Engineering a Nanobody Against a DUF192 Protein

The target was a DUF192 domain-containing protein from Castellaniella, and the sequence used may represent a single domain of it.

Target sequence: MRLYCARSFAARLLGLRLWPDWGARPRGLLLPGCRAVHTLGLAQPVDLVFLDAAGRVVRVLPRVDPGRCVLCRRARAVVELPAGYCARRDWRAQVEAAWLGRKIVV

Starting nanobody (VHH): EVQLLESGGGLVQAGDSLRLSCAASGRTSSISYMGWFRQAPGKEREFVAAILLSVGFTYYADSVKGRFTISRDNAKNTVYLQMNSLKPEDTAIYYCAAYRGHPRMLGIDPENYNYWGQGTQVTVSS

Structure prediction before any mutation:
Amino acid sequence: MRLYCARSFAARLLGLRLWPDWGARPRGLLLPGCRAVHTLGLAQPVDLVFLDAAGRVVRVLPRVDPGRCVLCRRARAVVELPAGYCARRDWRAQVEAAWLGRKIVV
Amino acid sequence: EVQLLESGGGLVQAGDSLRLSCAASGRTSSISYMGWFRQAPGKEREFVAAILLSVGFTYYADSVKGRFTISRDNAKNTVYLQMNSLKPEDTAIYYCAAYRGHPRMLGIDPENYNYWGQGTQVTVSS
Repeated sequence: MRLYCARSFAARLLGLRLWPDWGARPRGLLLPGCRAVHTLGLAQPVDLVFLDAAGRVVRVLPRVDPGRCVLCRRARAVVELPAGYCARRDWRAQVEAAWLGRKIVV
Repeated sequence: EVQLLESGGGLVQAGDSLRLSCAASGRTSSISYMGWFRQAPGKEREFVAAILLSVGFTYYADSVKGRFTISRDNAKNTVYLQMNSLKPEDTAIYYCAAYRGHPRMLGIDPENYNYWGQGTQVTVSS
């Protein structure tokens, strides 16, 4: 599991490729400093994982349909995953390990 | 950078309407959300409404839903807050704010907003 951190305006503005083509490797979107998200404009469901400030899982919402808004007041980050990823036996360990390996630009 | 210019505040009576405007200027092309926050004396700044500029998606605090409407003028980089059926509890300084982050986030937390206006006072007498 590889998490992409889309934190800065500059990364988005510069047109940097956030996800190089590595084939079918699972990818997640990390939204740091986030406790509320929407799924408007998505083509298909996603799994949502809410993390506390230490990167520990505090809420899991599998298969959230497009067109929803979701808030978790205890969260300090959100991970958006391909729908069904949280049905894998090791999904929590993979997400928490990927959180620890993340790079944060300040 | 981005400058936000607010207007339209004032003193009104309960039940009245008021329309706030916020004009954005500068490097506005990558702003994801514009929104309104308010702060009453002795209280923390709280979310009122936001609009996702790419598609016009709007979101409101429960306390104003059905009474307030956020909208935008596509031609002018301006957002509006139409405030109807005003109550004394709506008395506050209203701040326009702009968020330049990932559009998947709901823009409800003030700590996520990069740019702020100076604030405009709205006072609702009983």

The site centered on a target strand, Ala36 to His38, with nonpolar residues such as Leu29, Leu31 and Leu42 nearby, along with the charged Arg35 and Glu80. The nanobody reached it mainly through its third complementarity-determining loop, CDR3. Residues are numbered sequentially along each chain, not by an antibody scheme. Every structure and outcome here reflects a computer model's assessment of the interface, and none was measured in a laboratory. Replacements were made in the nanobody, and each variant was built on and compared with the running best, initially the starting design.

1. R100E reversed the charge of a CDR3 arginine that only grazed the target's Phe9. Computed binding was essentially unchanged, and the starting design remained the running best. Glu100 made no lasting contact, which suggested that charge mattered little at this peripheral position.

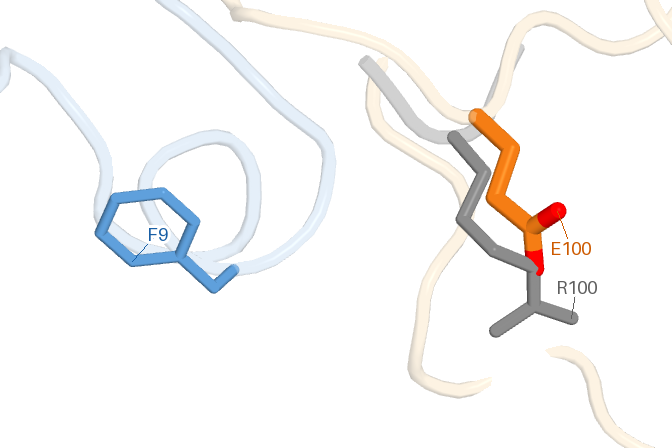
R100E beside the target's Phe9, with the old side chain gray, the new one orange and target residues blue, as in every close-up. Throughout, dashed lines are the polar contacts of just the one model drawn; the text counts only contacts that most of the models share.

2. R104Y, M105Y and N112Q altered CDR3 together. Arg104 had lain against the target's Leu31, Val37 and Leu42, hydrogen-bonded to the backbones of His38 and Leu40, and formed a salt bridge with Glu80. Met105 had touched target Cys34, and Asn112 had hydrogen-bonded to the backbone of target Gly33. Computed binding went down, and the variant was dropped. No reliable pose emerged. Tyrosine could not supply arginine's salt bridge, a plausible cause, though any of the replacements might have contributed.

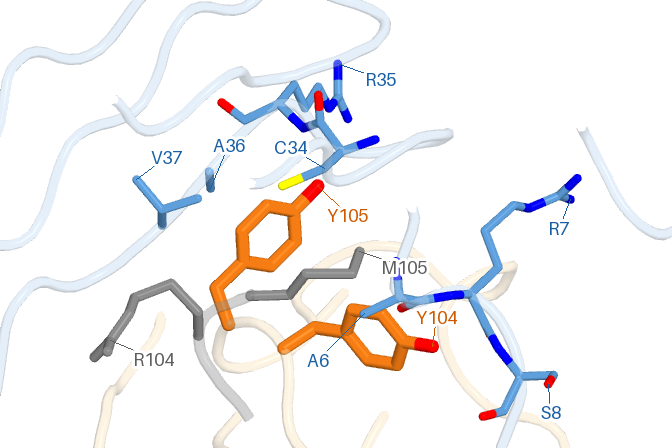
R104Y and M105Y, laid onto the earlier design's pose, near target Cys34, Arg35, Ala36 and Val37.

3. D109S replaced a CDR3 aspartate that rested against the target's Arg35 and formed a salt bridge with it. This lowered computed binding, so Asp109 stayed. The variant could not be placed confidently on the target, probably because a short, neutral serine could not complement the arginine's charge.

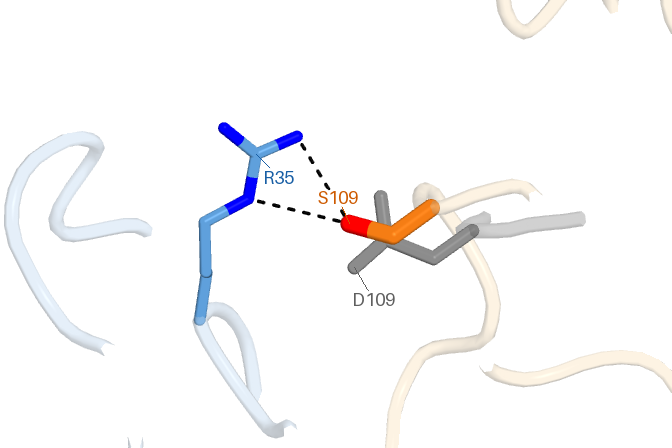
D109S with the target's Arg35.

4. V55I in CDR2 and N114D in CDR3 changed residues that had no persistent target contact. Computed binding went up, and the variant became the running best. Ile55, larger by a methylene group, reached the target's Leu40, while Asp114 formed a salt bridge with target Arg7. The nanobody's His102 traded Leu31 for Ala11, and its Pro103 met Leu16. Added nonpolar contact, the new charge pair or both could have explained the gain.

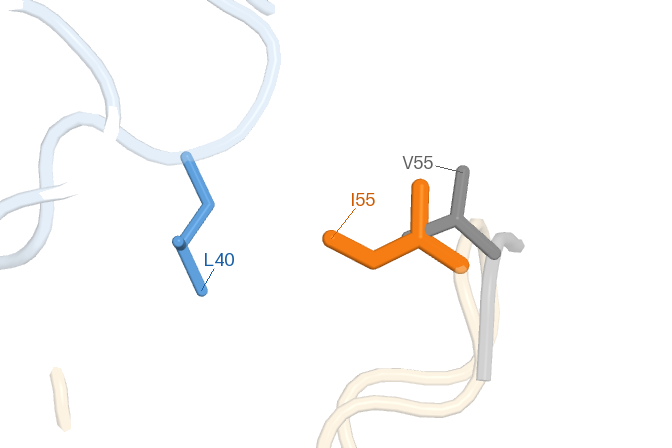
V55I with the target's Leu40.

5. I108M and D109E modified the CDR3 residues at the target's Arg35, against which Ile108 packed and with which Asp109 paired its charge. Computed binding fell sharply, and neither replacement was kept. The model found no dependable arrangement of the complex. Since glutamate preserved the negative charge, the longer reach of either side chain, or the loss of isoleucine's branching, may have spoiled the fit.

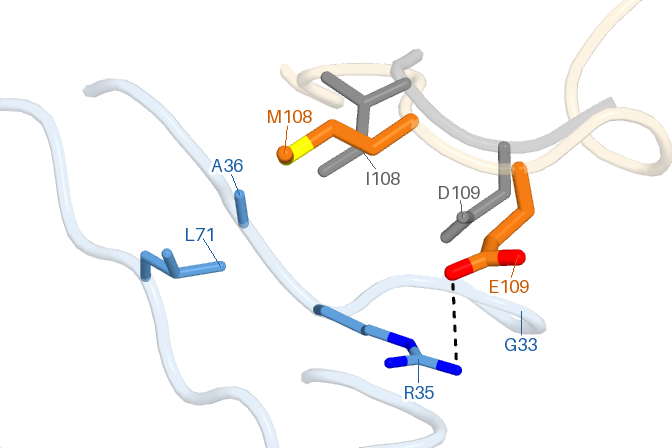
I108M and D109E near target Gly33, Arg35, Ala36 and Leu71.

6. Y33W enlarged a CDR1 aromatic residue that had hydrogen-bonded to the target's His38. Computed binding rose, making this the running best. Trp33 only brushed His38, but contacts shifted around it. The nanobody's Tyr59 met Cys69, His102 returned from Ala11 to Leu31, and Pro103 touched Arg12, while Ile55 left Leu40 and Leu106 left His38. The hydrogen bond was apparently dispensable, and the larger ring may have helped by repositioning neighboring loops.

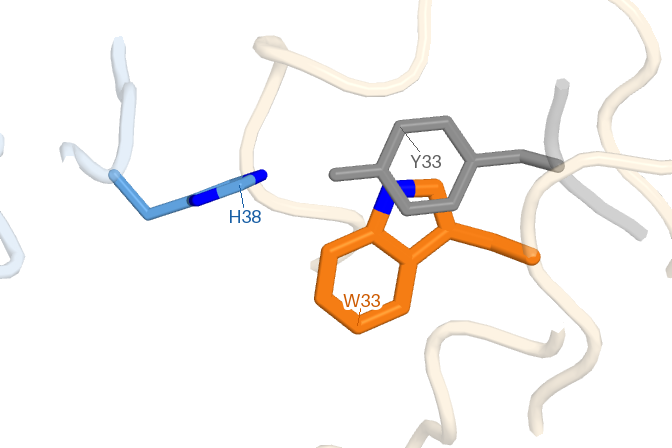
Y33W with the target's His38.

7. S54A in CDR2 was combined with G101M and M105K in CDR3. Ser54 had made no regular contact, Gly101 had skimmed the target's Arg7, and Met105 had packed against target Cys34. A large drop in computed binding followed, and the variant was discarded. With no trustworthy pose, the cause remained uncertain. Losing glycine's flexibility could have strained the loop, or lysine could have brought an unwelcome charge to a nonpolar contact.

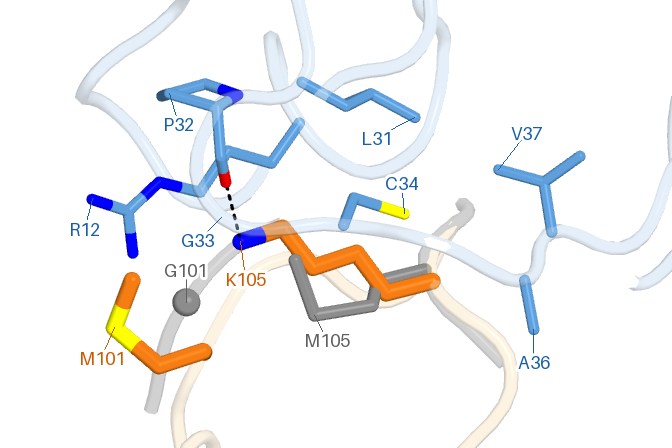
G101M and M105K near target Arg12, Leu31, Cys34 and Val37.

8. Y99S removed an aromatic ring from the start of CDR3, where it had no sustained contact with the target. Computed binding went up, and Ser99 was carried forward. Serine made no contact either, and the nanobody's Pro103 lost its packing on Arg12. The contacts did not explain the gain, although a smaller residue might have let the loop settle more easily.

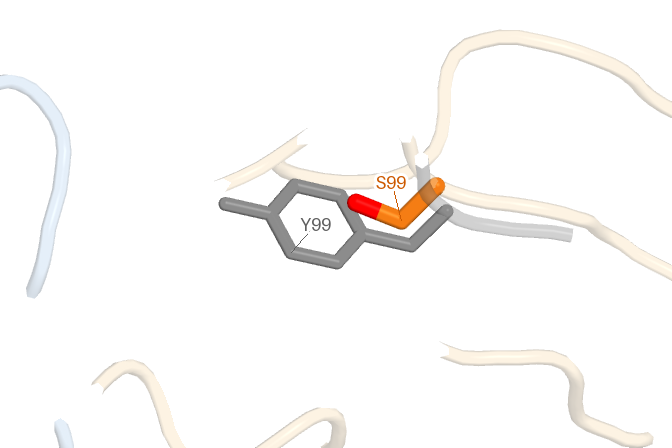
Y99S, with no target residue close enough to be drawn.

9. Y59H in CDR2 accompanied R104Q and M105I in CDR3. On the target, Tyr59 had touched Cys69 and Met105 had touched Leu31 and Cys34, while Arg104 had packed on Leu31 and Leu42 and paired with Glu80. Computed binding went down steeply, leaving the running best unchanged. Ile105 preserved methionine's contacts, but His59 lost Cys69. Gln104 hydrogen-bonded to His38 and Glu80, yet lacked the salt bridge and leucine packing. A shorter, neutral side chain probably filled arginine's role poorly, though that replacement was not tested alone.

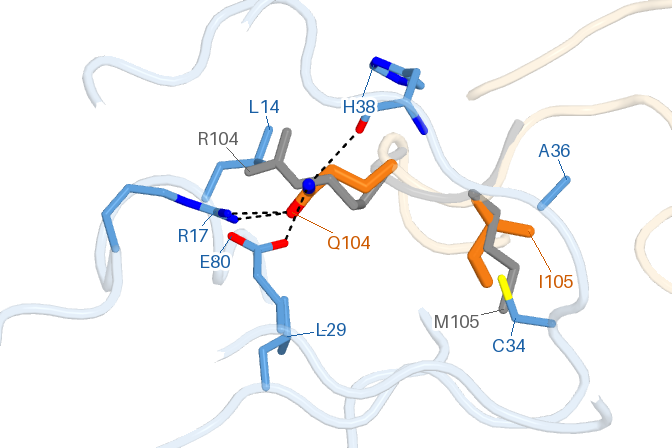
R104Q and M105I near target Leu29, Cys34, His38 and Glu80.

10. I55V, P103L and N112Q were introduced together. Ile55 and Pro103 both lay against the target's Leu16 at this stage, and Pro103 and Asn112 hydrogen-bonded to target His38 and Gly33, respectively. The variant's computed binding was lower, and it was set aside. Both hydrogen bonds survived, but Val55 lost contact and Leu103 packed on Arg12 instead. New contacts from the nanobody's Ser30 and Arg100 to Phe9, and from His102 to Arg12, apparently did not make up for leaving Leu16.

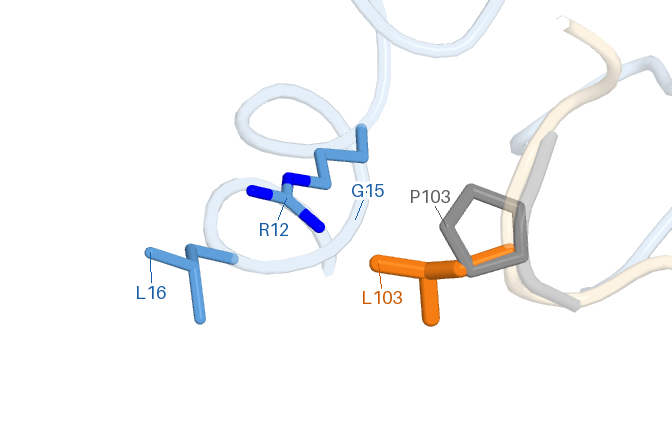
P103L with target Arg12, Gly15 and Leu16.

11. D109W put a large aromatic residue in place of the aspartate paired with the target's Arg35. Computed binding declined, and aspartate was retained. Trp109 packed on Arg35 and Ala36, but the salt bridge was gone, as were the nanobody's Ile108 contact with Ala36 and Asn112 bond to Gly33. Extra contacts appeared at target Phe9 and His38. Taken with D109S, this suggested that neither a small polar group nor added bulk could substitute for the charge.

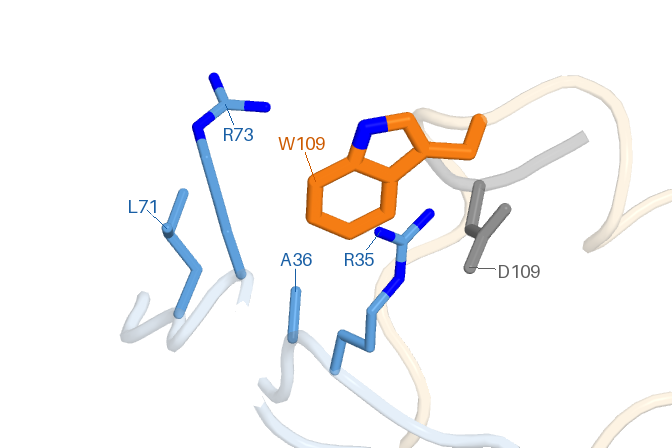
D109W near target Arg35, Ala36, Leu71 and Arg73.

12. F57D exchanged a CDR2 phenylalanine, which lay across the target's Leu40 and Cys69, for aspartate. Computed binding dropped far below that of the running best, which stood. Asp57 still touched Leu40 but missed Cys69, and the nanobody's His102 picked up Leu29. The replacement removed a broad nonpolar surface and probably left a carboxylate partly shielded from water, without a compensating charge.

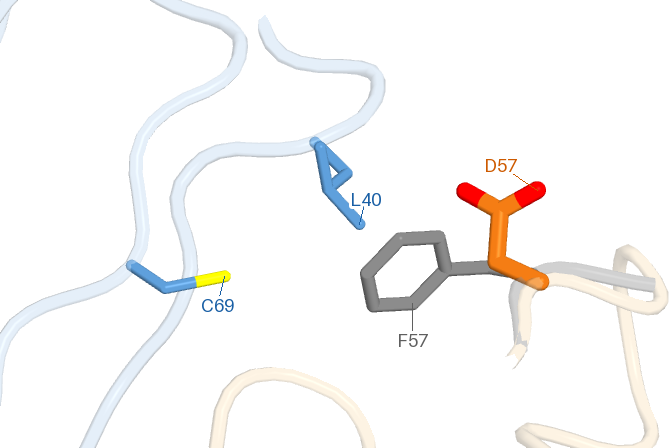
F57D with target Leu40 and Cys69.

13. S54I in CDR2 was joined by R100A and E111P in CDR3. Ser54 had lightly touched the target's Leu16, Arg100 had no stable contact, and Glu111 had formed a salt bridge with target Arg35. Computed binding increased, and all three replacements entered the running best. Ile54 still only grazed Leu16, and neither Ala100 nor Pro111 engaged the target. However, the nanobody's His102 gained packing on Ala11 and Leu29 and a hydrogen bond to the Gly15 backbone. The benefit was probably indirect, perhaps through proline stiffening CDR3, but could not be assigned to one replacement.

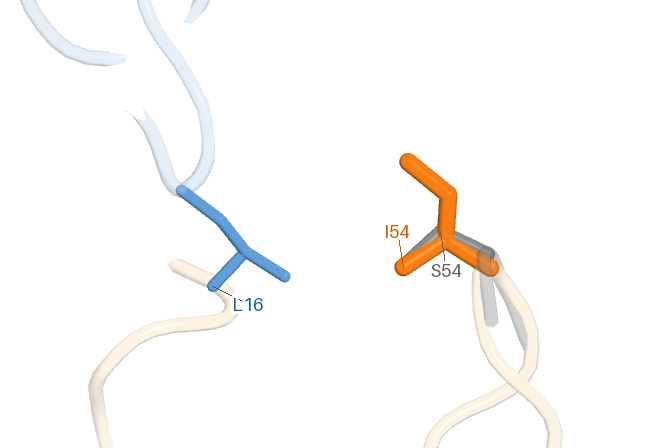
S54I with the target's Leu16.

14. W33Y, I54S and S99Y restored starting residues across the three loops. Trp33 and Ile54 had only fringed the target's His38 and Leu16, respectively, and Ser99 had no steady contact. Computed binding went down by a wide margin, so the reversions were rejected. Tyr33 and Ser54 made no lasting contact, while Tyr99 brushed Ala6 and Arg7. The nanobody's Ile55 moved from Leu16 to Leu40, Tyr59 left Cys69, and His102 lost a hydrogen bond to Ala11. Residues with little direct contact thus seemed to influence how their neighbors sat.

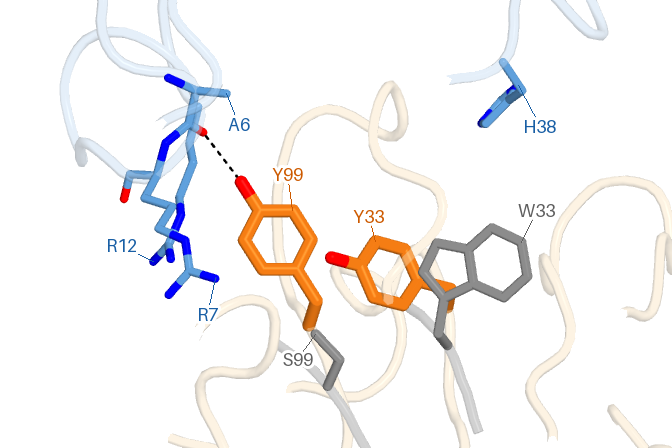
S99Y and W33Y with target Ala6, Arg7, Arg12 and His38.

15. L106P changed a CDR3 leucine that packed on the target's Ala36, Val37 and Cys69 and paired backbone to backbone with Ala36. The result was a large fall in computed binding, and Leu106 was kept. No convincing pose was obtained. Proline lacks an amide hydrogen and restricts the backbone, so it probably disrupted the strand pairing as well as removing leucine's packing.

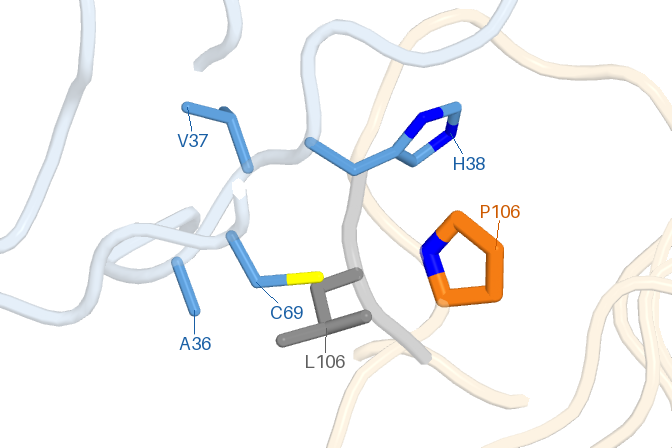
L106P, laid onto the earlier design's pose, with target Ala36, Val37, His38 and Cys69.

16. P103T replaced the CDR3 proline that nestled against the target's Gly15 and Leu16 and made a backbone hydrogen bond to His38. Computed binding sank substantially, and the running best held. Thr103 kept the hydrogen bond but packed on Arg12, as Leu103 had. The nanobody's Ile55 also lost Leu16, and His102 lost its Ala11 packing and Gly15 bond. Proline's compact, rigid ring probably held this turn against the target in a way neither alternative could.

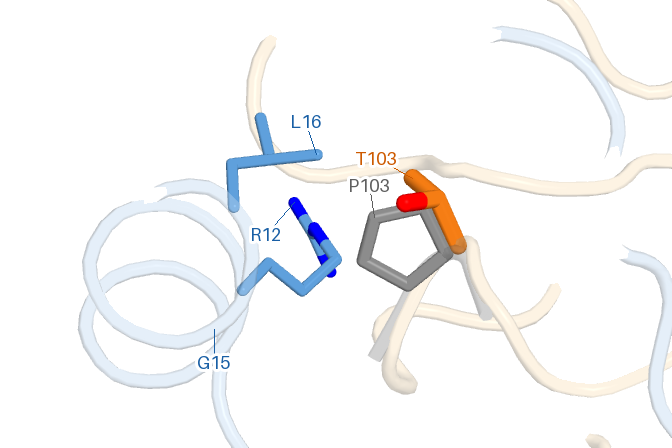
P103T with target Arg12, Gly15 and Leu16.

17. L52F enlarged a CDR2 residue that made only glancing contact with the target's Leu16 and His38. Computed binding went down heavily, and the replacement was not adopted. Phe52 packed on His38, and some CDR3 contacts were added, but the nanobody's Ile55 lost Leu16, Tyr59 lost Cys69 and Pro103 lost Gly15. The ring may have acted as a wedge, gaining its own contact while displacing others.

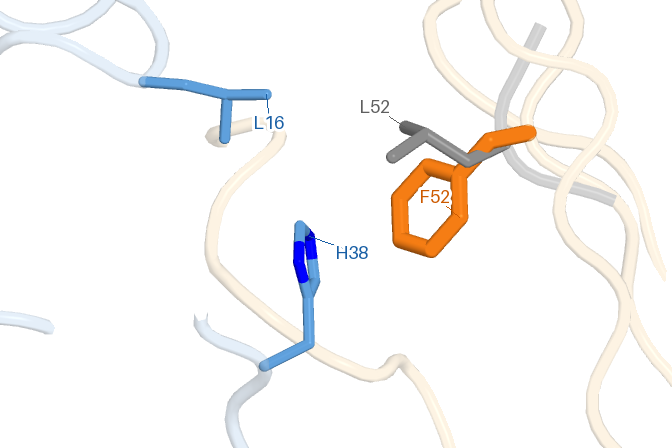
L52F with target Leu16 and His38.

The overall best was variant 13, carrying Y33W, S54I, V55I, Y99S, R100A, E111P and N114D. Its interface was modelled with confidence, and its computed binding was far above that of the starting design.

Final nanobody: EVQLLESGGGLVQAGDSLRLSCAASGRTSSISWMGWFRQAPGKEREFVAAILLIIGFTYYADSVKGRFTISRDNAKNTVYLQMNSLKPEDTAIYYCAASAGHPRMLGIDPPNYDYWGQGTQVTVSS

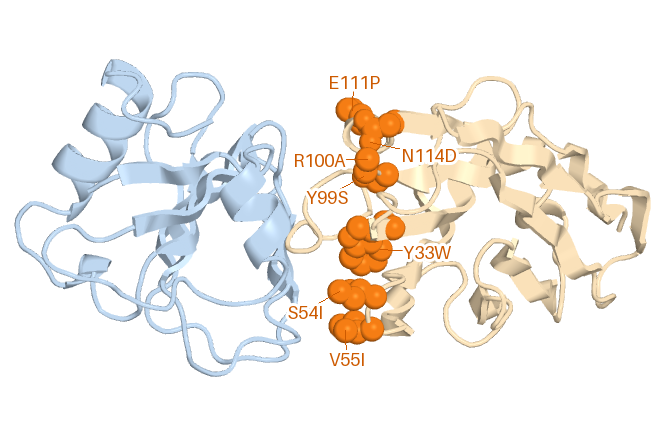
The whole final complex, with the target pale blue, the nanobody pale orange and side chains that differ from the start as orange spheres.

The predictions favored a binder that kept the core of CDR3 intact. Arg104 supplied a long, positive side chain that lay among the target's Leu16, Leu29, Leu31, Val37 and Leu42 and paired with Glu80. Its backbone bonded to target His38, while that of the nonpolar Leu106 bonded to target Ala36. His102 and the rigid Pro103 fitted around the target's Ala11, Gly15 and Leu16, and the short, acidic Asp109 met target Arg35. Met105, Ile108 and Asn112 added contacts along the target's Gly33 to Ala36. In CDR2, nonpolar Ile55 covered target Leu16, and aromatic Phe57 and Tyr59 covered the patch formed by target Leu40 and Cys69.

Computed gains came from the margins of this core, including tryptophan at nanobody position 33 and a small serine at 99. The predictions argued against a negative charge at 57, an aromatic ring at 52, proline at 106, and giving up Pro103, Asp109 or, on evidence from combined replacements only, Arg104. A new contact was a poor bargain when it came at the cost of these established ones.